Scientist: Let's talk through an antibody Fv designed against barrier-to-autointegration factor from the periwinkle Littorina saxatilis, a small DNA-binding protein; the sequence here may be one domain of it.
Target: MSQSTSQSTTQKHTAFVGAPMTNQPVTAIPGIGKVLGNRLNENGYPDAPAVYGQYLKDGKDPVTFKADMKADCGANSKQQSDCHGAMKEWGDQHFH
Starting design, VH then VL: VH: EVQLVESGGGLVKPGGSLKLSCAASGFTVNKYYMSWVRQSPEKRLEWVATISRSGDGAYYPDSVKGRFTISRDNAKNTLYLQMSSLRSDDTAIYYCTRDFHYSFSMDYWGQGTILTVSS VL: DIVVTQSPKFMSTSAGDRVSITCKARQDIFYFLNWYQQKPGQSPKLLIYRATNRYTGVPDRFTGSGSGTDFTLTISSVQSEDVADYFCQQGLILPYTFGAGTKLELK

Predicted starting complex, target first:
């Protein structure tokens, strides 16, 4: 597999959506690095399940979820989209 | 110092409408997810509406979707529940609740306001 | 909808006893299980959030445990002021759902 589309898949994205979320740090989420991850931790998101919970609390609505990520860690539009895409795909694959 | 005070409950005939209010103090309503939860005469608790911090999201269970509308007035720091097409099984105590920031739980509940739907 | 099943429905105990109330979710809800206390004539109040965390002002005798699908509220030494209804609630996915409640009484 030599091709990569900039909108669809990264190694971080593939690794995240392919694994159980339990006990994963927030920094495992695509779009969330150390700086944003520390901010999420400080704002009451201890791990990846907490971010997924916020996505579900937002009714899986991309607009509301992206606004919450901006408010709670300062994610830019690219980071918001990467994070949202990871939450959606993880849920589609694992959370029936 | 956080307080939620519901009002507007009463006796309504089936098919009727009523608007509940929740006056908040000690915090700003648009900084939190706010919800309505009702408690039946049998003491069962049921979530009935949530409004997002931005106000762009409003969510309802199927039991009330299309009949209830959650809204807020940020200038008055007040949450509302507009109810229509009321049925006898809407009879309950209605609580205004604040979602505990980042906990996915409801940390403050008002005293409740009673809605009775009866012929 | 994620159904949560709470047991027992009724519990009669003596002051000082250790009691446990269980809540089972039909699917994995991670740690998104909350516990509320409702004393006679009062509104519910938050006891435990995210399965194990005591809310501000809640006495140490209240302990939440569990994750995934099986959750427990334990009162290590029941006091007379603990006479109440107790409800679990899953907070992961809308619609939020509550257990049917447990009424705790003293003998």
């Amino acid at each position: 597999m030599s091709q990569s589309t900039s909108q669809s898949t990264t190694q971080k994205h593939t690794a995240f959506v392919g694994a159980p979320m339990t006990n994963q740090p927030v920094t495992a989420i695509p779009g969330i690095g150390k700086v944003l991850g520390n901010r999420l931790n400080e704002n009451g998101y201890p791990d990846a399940p907490a971010v997924y919970g916020q996505y579900l609390k937002d009714g899986k609505d991309p607009v509301t979820f992206k606004a919450d990520m901006k408010a709670d860690c300062g994610a830019n539009s690219k980071q918001q989209s990467d994070c949202h895409g990871a939450m959606k795909e993880w849920g589609d694959q694992h959370f029936h | 110092e956080v307080q939620l005070v519901e009002s507007g409950g009463g006796l309504v005939k089936p098919g009727g409408s009523l608007k509940l209010s929740c006056a908040a103090s000690g915090f700003t309503v648009n900084k939190y997810y706010m919800s309505w939860v009702r408690q039946s005469p049998e003491k069962r608790l049921e979530w009935v509406a949530t409004i997002s911090r931005s106000g762009d999201g409003a969510y309802y269970p199927d039991s009330v979707k299309g009949r209830f509308t959650i809204s807020r007035d940020n200038a008055k720091n007040t949450l509302y529940l507009q109810m229509s097409s009321l049925r006898s099984d809407d009879t309950a105590i209605y609580y205004c609740t604040r979602d505990f920031h980042y906990s996915f739980s409801m940390d403050y509940w008002g005293q409740g306001t009673i809605l009775t739907v009866s012929s | 909808d994620i159904v949560v099943t709470q047991s027992p429905k009724f519990m009669s105990t003596s002051a000082g006893d250790r009691v446990s109330i269980t809540c089972k979710a039909r699917q994995d809800i991670f740690y998104f299980l909350n516990w509320y206390q409702q004393k006679p004539g009062q509104s519910p109040k938050l006891l435990i959030y995210r399965a194990t965390n005591r809310y501000t002002g809640v006495p140490d005798r209240f302990t939440g445990s569990g994750s995934g699908t099986d959750f427990t509220l334990t009162i290590s030494s029941v006091q007379s002021e603990d006479v109440a209804d107790y409800f679990c609630q899953q907070g992961l996915i809308l619609p939020y759902t509550f257990g049917a409640g447990t009424k705790l009484e003293l003998k």
How does it sit?

Colleague: Residues are numbered straight along each chain, and H: or L: marks the antibody's. The heavy chain faces the target's Lys57, Asp58, Asp68 and Asp72. H:Arg53 forms a salt bridge with both Asp68 and Asp72, H:Asp99 forms one with Lys57, and H:Tyr33 and H:Tyr59 hydrogen-bond around Asp58. The light chain covers Asp47, Pro49, Leu56 and Phe95, largely with aromatic and greasy side chains. Keep in mind that every effect on binding we discuss comes from a structure prediction model, not from a laboratory test.

Scientist: The first variant is L:L94R, in CDR-L3. The leucine only grazes the target's Leu56 and Lys57. What does arginine do?

Colleague: Predicted binding is essentially unchanged, so the starting design remains the incumbent. L:Arg94 hydrogen-bonds to the backbone of Lys57, while H:Phe104 loses its contact with Gly53. The gain and the loss may roughly cancel.

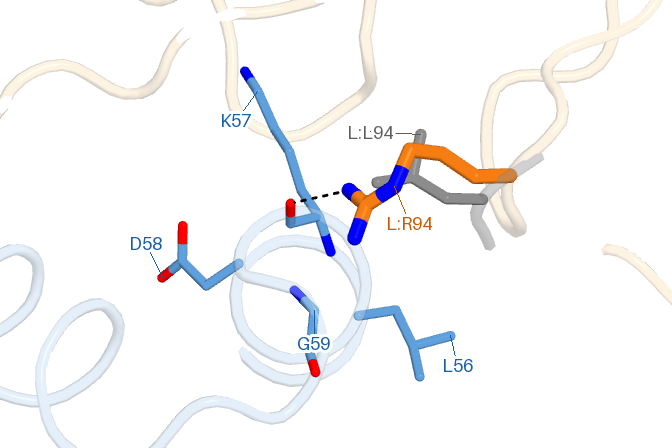
Close-up of L:L94R, with the old side chain in gray, the new one in orange and the target's Leu56, Lys57, Asp58 and Gly59 in blue. Here and below, any dashes link polar atoms that lie close in one sampled model; the text counts only contacts that most of the models share.

Scientist: Next is H:F104Y, in CDR-H3. That phenylalanine lies against Gly53, Gln54 and Lys57. Does a hydroxyl on the ring matter?

Colleague: This one comes out behind in the prediction, and the incumbent stays. H:Tyr104 still rests on Lys57 but no longer on Gly53 or Gln54. Perhaps the added polar group suits that packed spot less well than a plain ring.

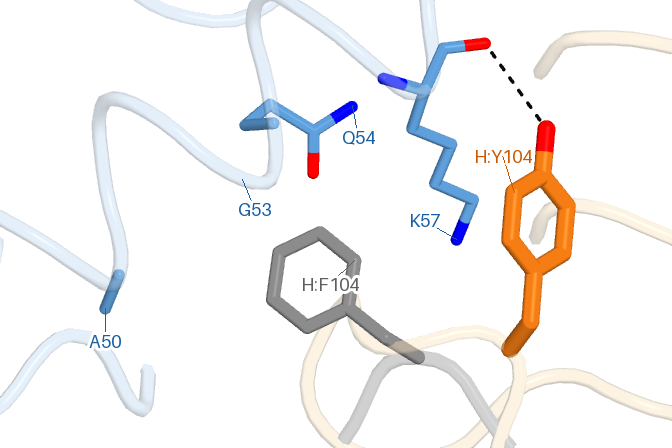
Close-up of H:F104Y beside the target's Ala50, Gly53, Gln54 and Lys57.

Scientist: Now H:R53Y, in CDR-H2, at the residue that bridges Asp68 and Asp72. Could tyrosine stand in?

Colleague: The swap is predicted to be strongly damaging, so it is dropped. H:Tyr53 does hydrogen-bond to Asp68 and pack against it, but both salt bridges are gone. The likely reason is charge: a neutral ring cannot balance two aspartates.

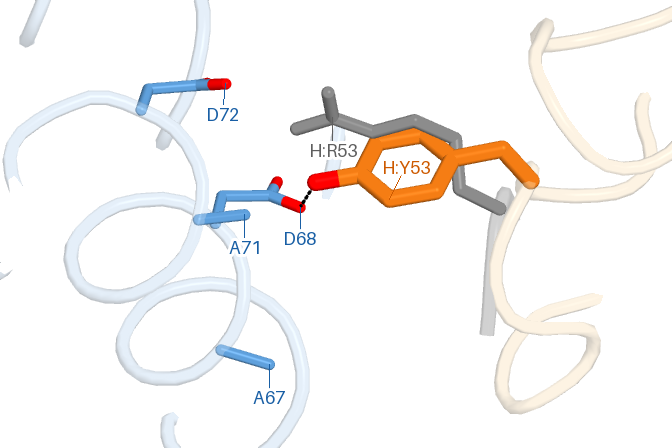
Close-up of H:R53Y beside the target's Ala67, Asp68, Ala71 and Asp72.

Scientist: Next door is H:S52D. The serine has only a glancing contact with Thr64. Is there room for an acid?

Colleague: The variant ranks far lower, and the incumbent holds. H:Asp52 has the same glancing contact with Thr64, so the contacts themselves don't explain the drop. One possibility is that a new negative charge is unwelcome on the side of the interface that faces Asp68 and Asp72.

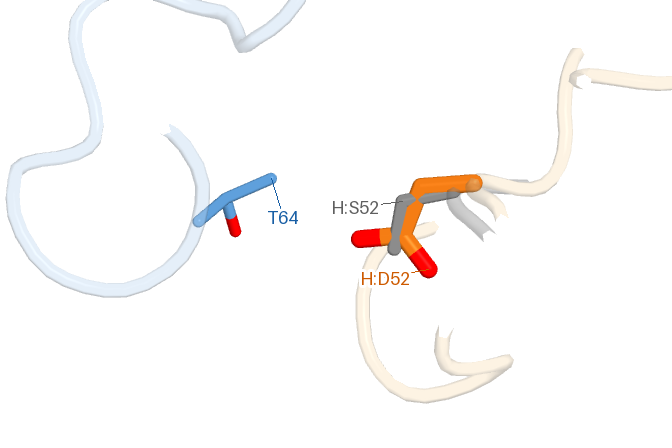
Close-up of H:S52D beside the target's Thr64.

Scientist: Back to the light chain with L:L94K. The incumbent still has leucine there, grazing Leu56 and Lys57. How does lysine do?

Colleague: Predicted binding is improved, and this variant becomes the incumbent. L:Lys94 hydrogen-bonds to the backbone of both Leu56 and Lys57 and packs along Lys57. Arginine at this position reaches only the Lys57 backbone, so the extra bond may be what separates them. H:His101 also gains a hydrogen bond to Lys57 through its own backbone, although H:Phe104 again loses Gly53.

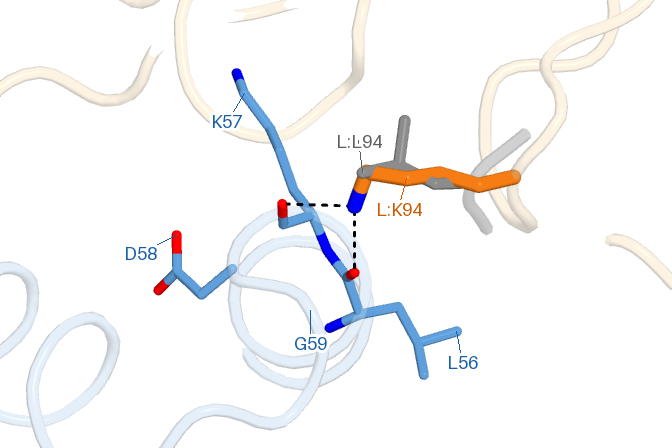
Close-up of L:L94K beside the target's Leu56, Lys57, Asp58 and Gly59.

Scientist: Then three swaps at once: H:Y33M, H:Y59F and L:L92G. H:Tyr33 packs on Lys57 and Asp68 and hydrogen-bonds to Asp58 and Asp68. H:Tyr59 bonds to the backbone of Asp58 and packs on Asp58 and Gly59. L:Leu92 fills in against Leu56 and Phe95.

Colleague: Together they are predicted to be severely damaging, and the incumbent stays. The model doesn't place this variant reliably, so there are no new contacts to trust. All three swaps remove something, either a hydroxyl or a greasy side chain, but the result can't be divided among them.

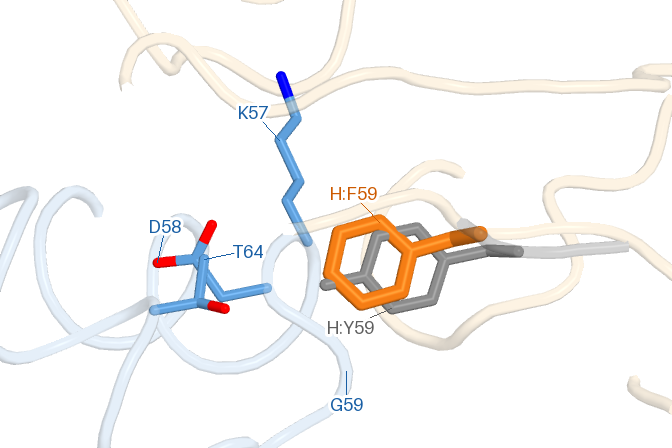
Close-up of H:Y59F beside the target's Lys57, Asp58, Gly59 and Thr64.

Scientist: Another triple, then: H:Y59I, L:F30L and L:F32M. H:Tyr59 has the contacts you just heard, L:Phe30 lies on Pro49, and L:Phe32 lies on Pro49 and Gly53.

Colleague: Predicted binding is sharply reduced, so none of the three is kept. H:Ile59 merely skims Lys57 and Gly59, L:Leu30 has only slight contact with Thr22 and Pro49, and L:Met32 keeps Pro49 but not Gly53. L:Lys94 also loses both of its backbone hydrogen bonds. Three aromatic rings vanish at once, which probably weakens the packing, though no single swap can be blamed.

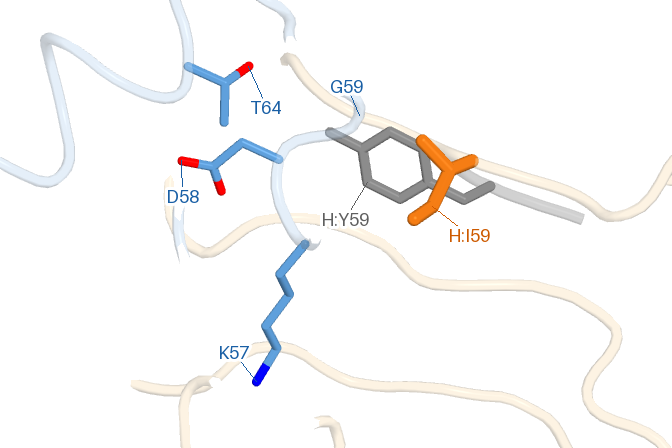
Close-up of H:Y59I beside the target's Lys57, Asp58, Gly59 and Thr64.

Scientist: A single swap now, H:D99N in CDR-H3. The aspartate holds a salt bridge with Lys57. Is asparagine, nearly the same size, enough?

Colleague: It ranks lower, and the incumbent is unchanged. H:Asn99 makes no lasting contact with the target, even though H:Phe104 now leans on Lys57. With size so similar, the lost negative charge is the natural suspect.

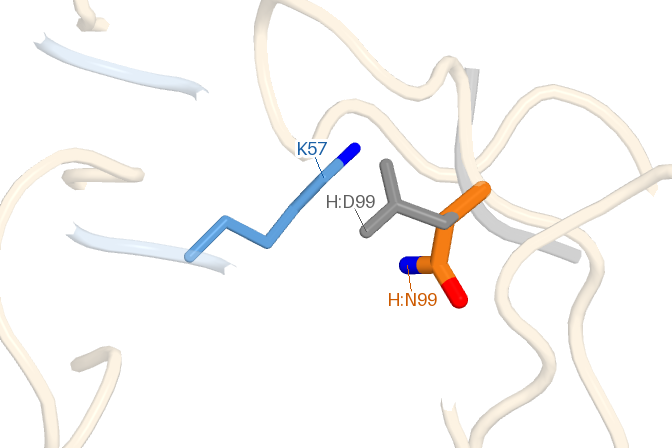
Close-up of H:D99N beside the target's Lys57.

Scientist: Next, H:R53F, H:H101E and L:F32W together. H:Arg53 bridges Asp68 and Asp72, H:His101 packs on Tyr45 and bonds to Lys57 through its backbone, and L:Phe32 covers Pro49 and Gly53.

Colleague: The combination falls far behind in the prediction and is set aside. Again the model gives no dependable placement, so the new side chains can't be read. Losing the positive charge at H:53 fits the poor result of tyrosine there, but the other two swaps may contribute.

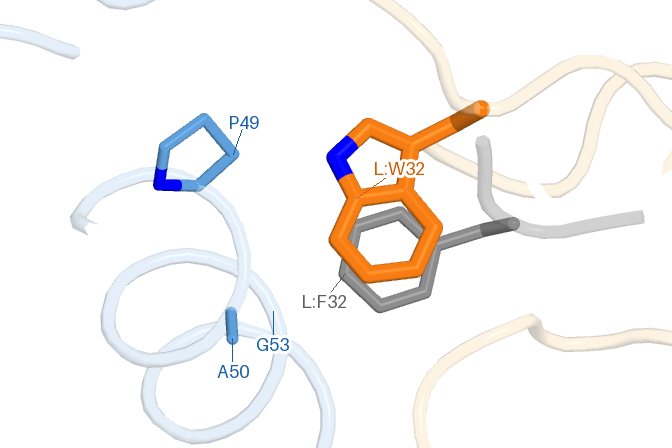
Close-up of L:F32W beside the target's Pro49, Ala50 and Gly53.

Scientist: Now some residues at the margins: H:G57S, H:S103R and L:Q27K. Each has only a faint contact, with Thr64, Lys57 and Phe95 respectively.

Colleague: The set is predicted to be tolerated, with no real change, so the incumbent stands. L:Lys27 hydrogen-bonds to the backbone of His96, H:Ser57 still brushes Thr64, and H:Arg103 finds no stable partner. H:Phe104 gains packing on Gly53, Gln54 and Lys57, but H:Tyr33 loses its bond to Asp68 and H:His101 its backbone bond to Lys57. Those shifts may offset one another.

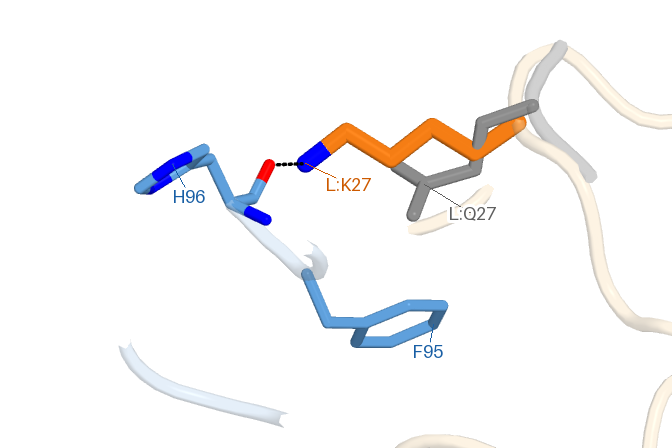
Close-up of L:Q27K beside the target's Phe95 and His96.

Scientist: Next come H:H101I, H:Y102G and L:F30M. H:His101 has the contacts given earlier. H:Tyr102 hydrogen-bonds to the backbone of Gly44 and packs on Gly44, Tyr45, Ala50 and Gln54, and L:Phe30 sits on Pro49. That's a lot of contact to give up.

Colleague: Even so, the variant comes out ahead in the prediction and is the new incumbent. H:Ile101 and H:Gly102 keep only light contacts near Asn43, Gly44, Tyr45 and Ala50. L:Met30, by contrast, now packs on Pro49, Tyr52 and Phe95, and H:Asp99 packs on Lys57 as well as pairing with it. The flexible, greasy methionine may suit that patch, but the three swaps aren't separated, so the gain belongs to the set.

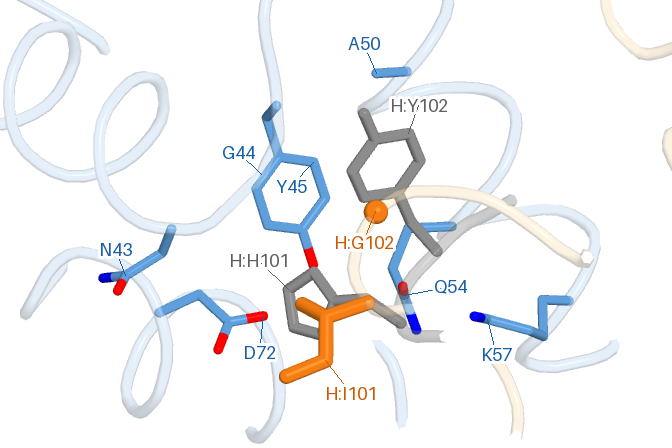
Close-up of H:H101I and H:Y102G beside the target's Asn43, Gly44, Tyr45, Ala50, Gln54, Lys57 and Asp72.

Scientist: With those in place, H:F100G is next. The phenylalanine is only marginally in touch with Lys57. Does removing the whole side chain cost anything?

Colleague: Predicted binding is about the same, so the incumbent keeps its phenylalanine. H:Gly100 hydrogen-bonds to Lys57 through its backbone. The old ring had little contact to lose, which probably explains the indifference.

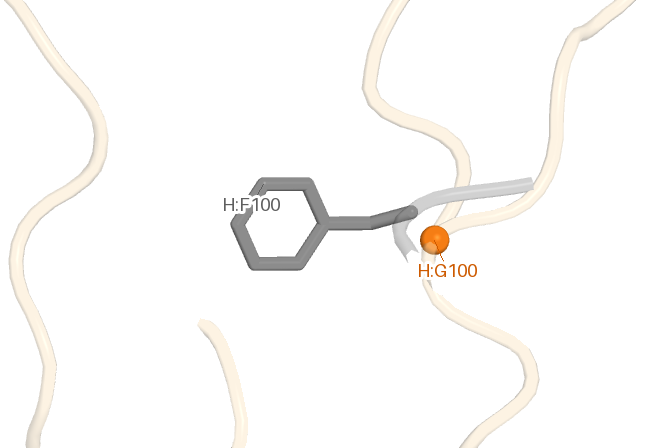
Close-up of H:F100G, with no target residue near enough to be drawn.

Scientist: Then H:G102L, H:S103T and L:F32V. H:Gly102 lightly touches Gly44, Tyr45 and Ala50, H:Ser103 bonds to Lys57 through its backbone, and L:Phe32 packs on Pro49 and Gly53.

Colleague: Jointly they are predicted to be badly damaging, and the incumbent stays. H:Leu102 does pack on Gly44 and Pro46, but H:Thr103 and L:Val32 have no firm hold on the target. L:Tyr31 also loses its bond to the backbone of Ala50. Valine is probably too small to replace the ring at L:32, though the three effects can't be told apart.

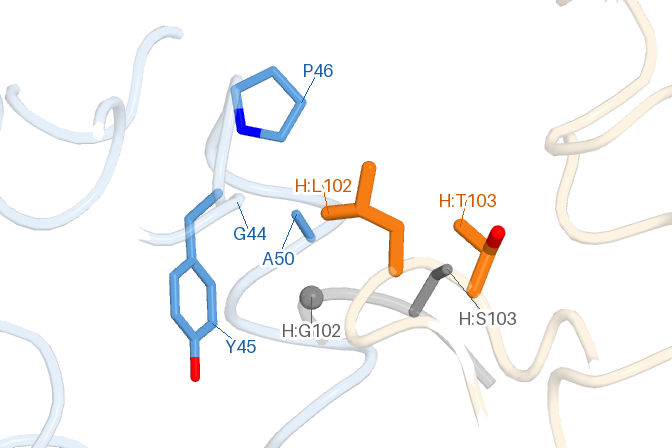
Close-up of H:G102L and H:S103T beside the target's Gly44, Tyr45, Pro46 and Ala50.

Scientist: What about H:N30S, H:K31E and H:S105A? None of the three original residues has a stable contact with the target.

Colleague: The variant is predicted to be neutral, and nothing is carried forward. The new residues don't engage the target either. Being away from the contacts is the simplest explanation, even for the charge reversal at H:31.

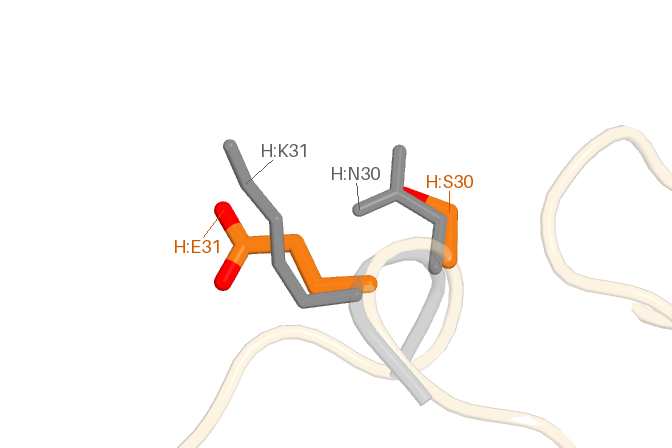
Close-up of H:N30S and H:K31E, with no target residue near enough to be drawn.

Scientist: Back to H:Asp99, which now both packs on Lys57 and forms a salt bridge with it. The swap is H:D99L.

Colleague: This variant ranks much lower, so the aspartate stays. H:Leu99 just skims Lys57, and new backbone hydrogen bonds from H:Phe100 to Lys57 and H:Gly102 to Gln54 don't rescue it. As with asparagine, the missing negative charge is the likely cause.

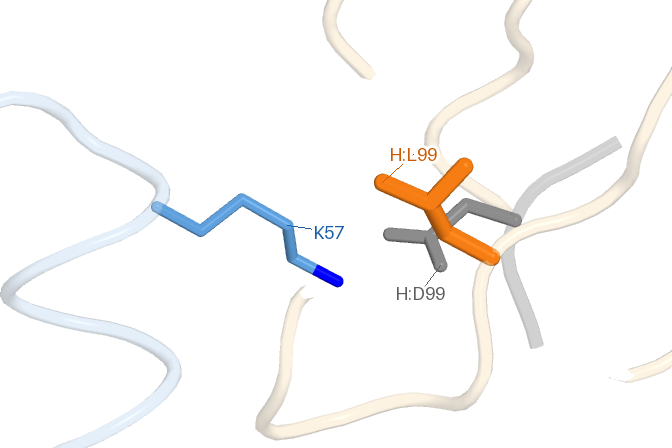
Close-up of H:D99L beside the target's Lys57.

Scientist: And H:Y59R? The tyrosine bonds to the backbone of Asp58 and packs on Asp58 and Gly59.

Colleague: Predicted binding drops heavily, and the incumbent is retained. H:Arg59 still hydrogen-bonds to the Asp58 backbone, but the packing is gone, as is the backbone bond from H:Ser103 to Lys57. The hydrogen bond alone seems not to be enough; the ring's packing probably matters too.

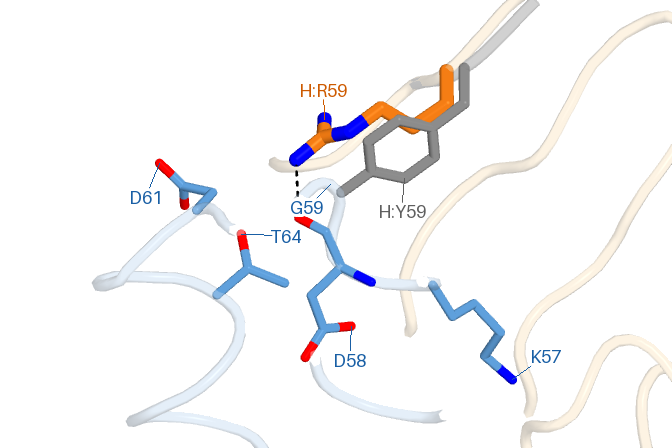
Close-up of H:Y59R beside the target's Lys57, Asp58, Gly59, Asp61 and Thr64.

Scientist: So which design ends up on top?

Colleague: The incumbent from the H:H101I, H:Y102G and L:F30M set, which also carries L:L94K. It is predicted to bind better than the starting design, and its modelled interface is confident.
Final design, VH then VL: VH: EVQLVESGGGLVKPGGSLKLSCAASGFTVNKYYMSWVRQSPEKRLEWVATISRSGDGAYYPDSVKGRFTISRDNAKNTLYLQMSSLRSDDTAIYYCTRDFIGSFSMDYWGQGTILTVSS VL: DIVVTQSPKFMSTSAGDRVSITCKARQDIMYFLNWYQQKPGQSPKLLIYRATNRYTGVPDRFTGSGSGTDFTLTISSVQSEDVADYFCQQGLIKPYTFGAGTKLELK

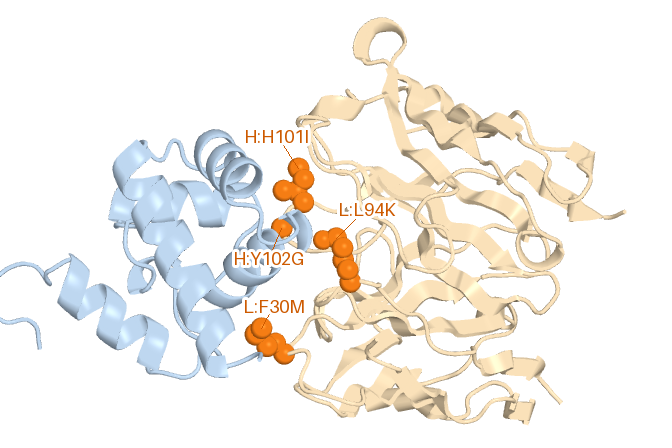
The whole final complex, with the target in pale blue, the binder in pale orange and the side chains that differ from the start as orange spheres.

Scientist: What does this target want from a binder, then?

Colleague: The predictions favor matching its charges first. Asp68 and Asp72 call for a positive side chain, and H:Arg53 supplies it; avoid neutral replacements there, and avoid adding an acid at H:52. Lys57 calls for a negative one at H:99, where both asparagine and leucine do worse.

Scientist: And beyond charge?

Colleague: Keep tyrosine at H:59, for its ring as well as its hydrogen bond to the Asp58 backbone, and keep phenylalanine at H:104. At L:94, lysine is favored over leucine, with arginine no better than leucine. Around Pro49, an aromatic L:Phe32 looks worth keeping, and methionine at L:30 looks promising, but both were only changed alongside other residues. The same doubt covers H:Tyr33, L:Leu92 and the small H:Gly102. Residues with little or no contact, such as H:Phe100 or H:Asn30, look free to vary, though H:Ser52 warns that a faint contact doesn't make every swap safe.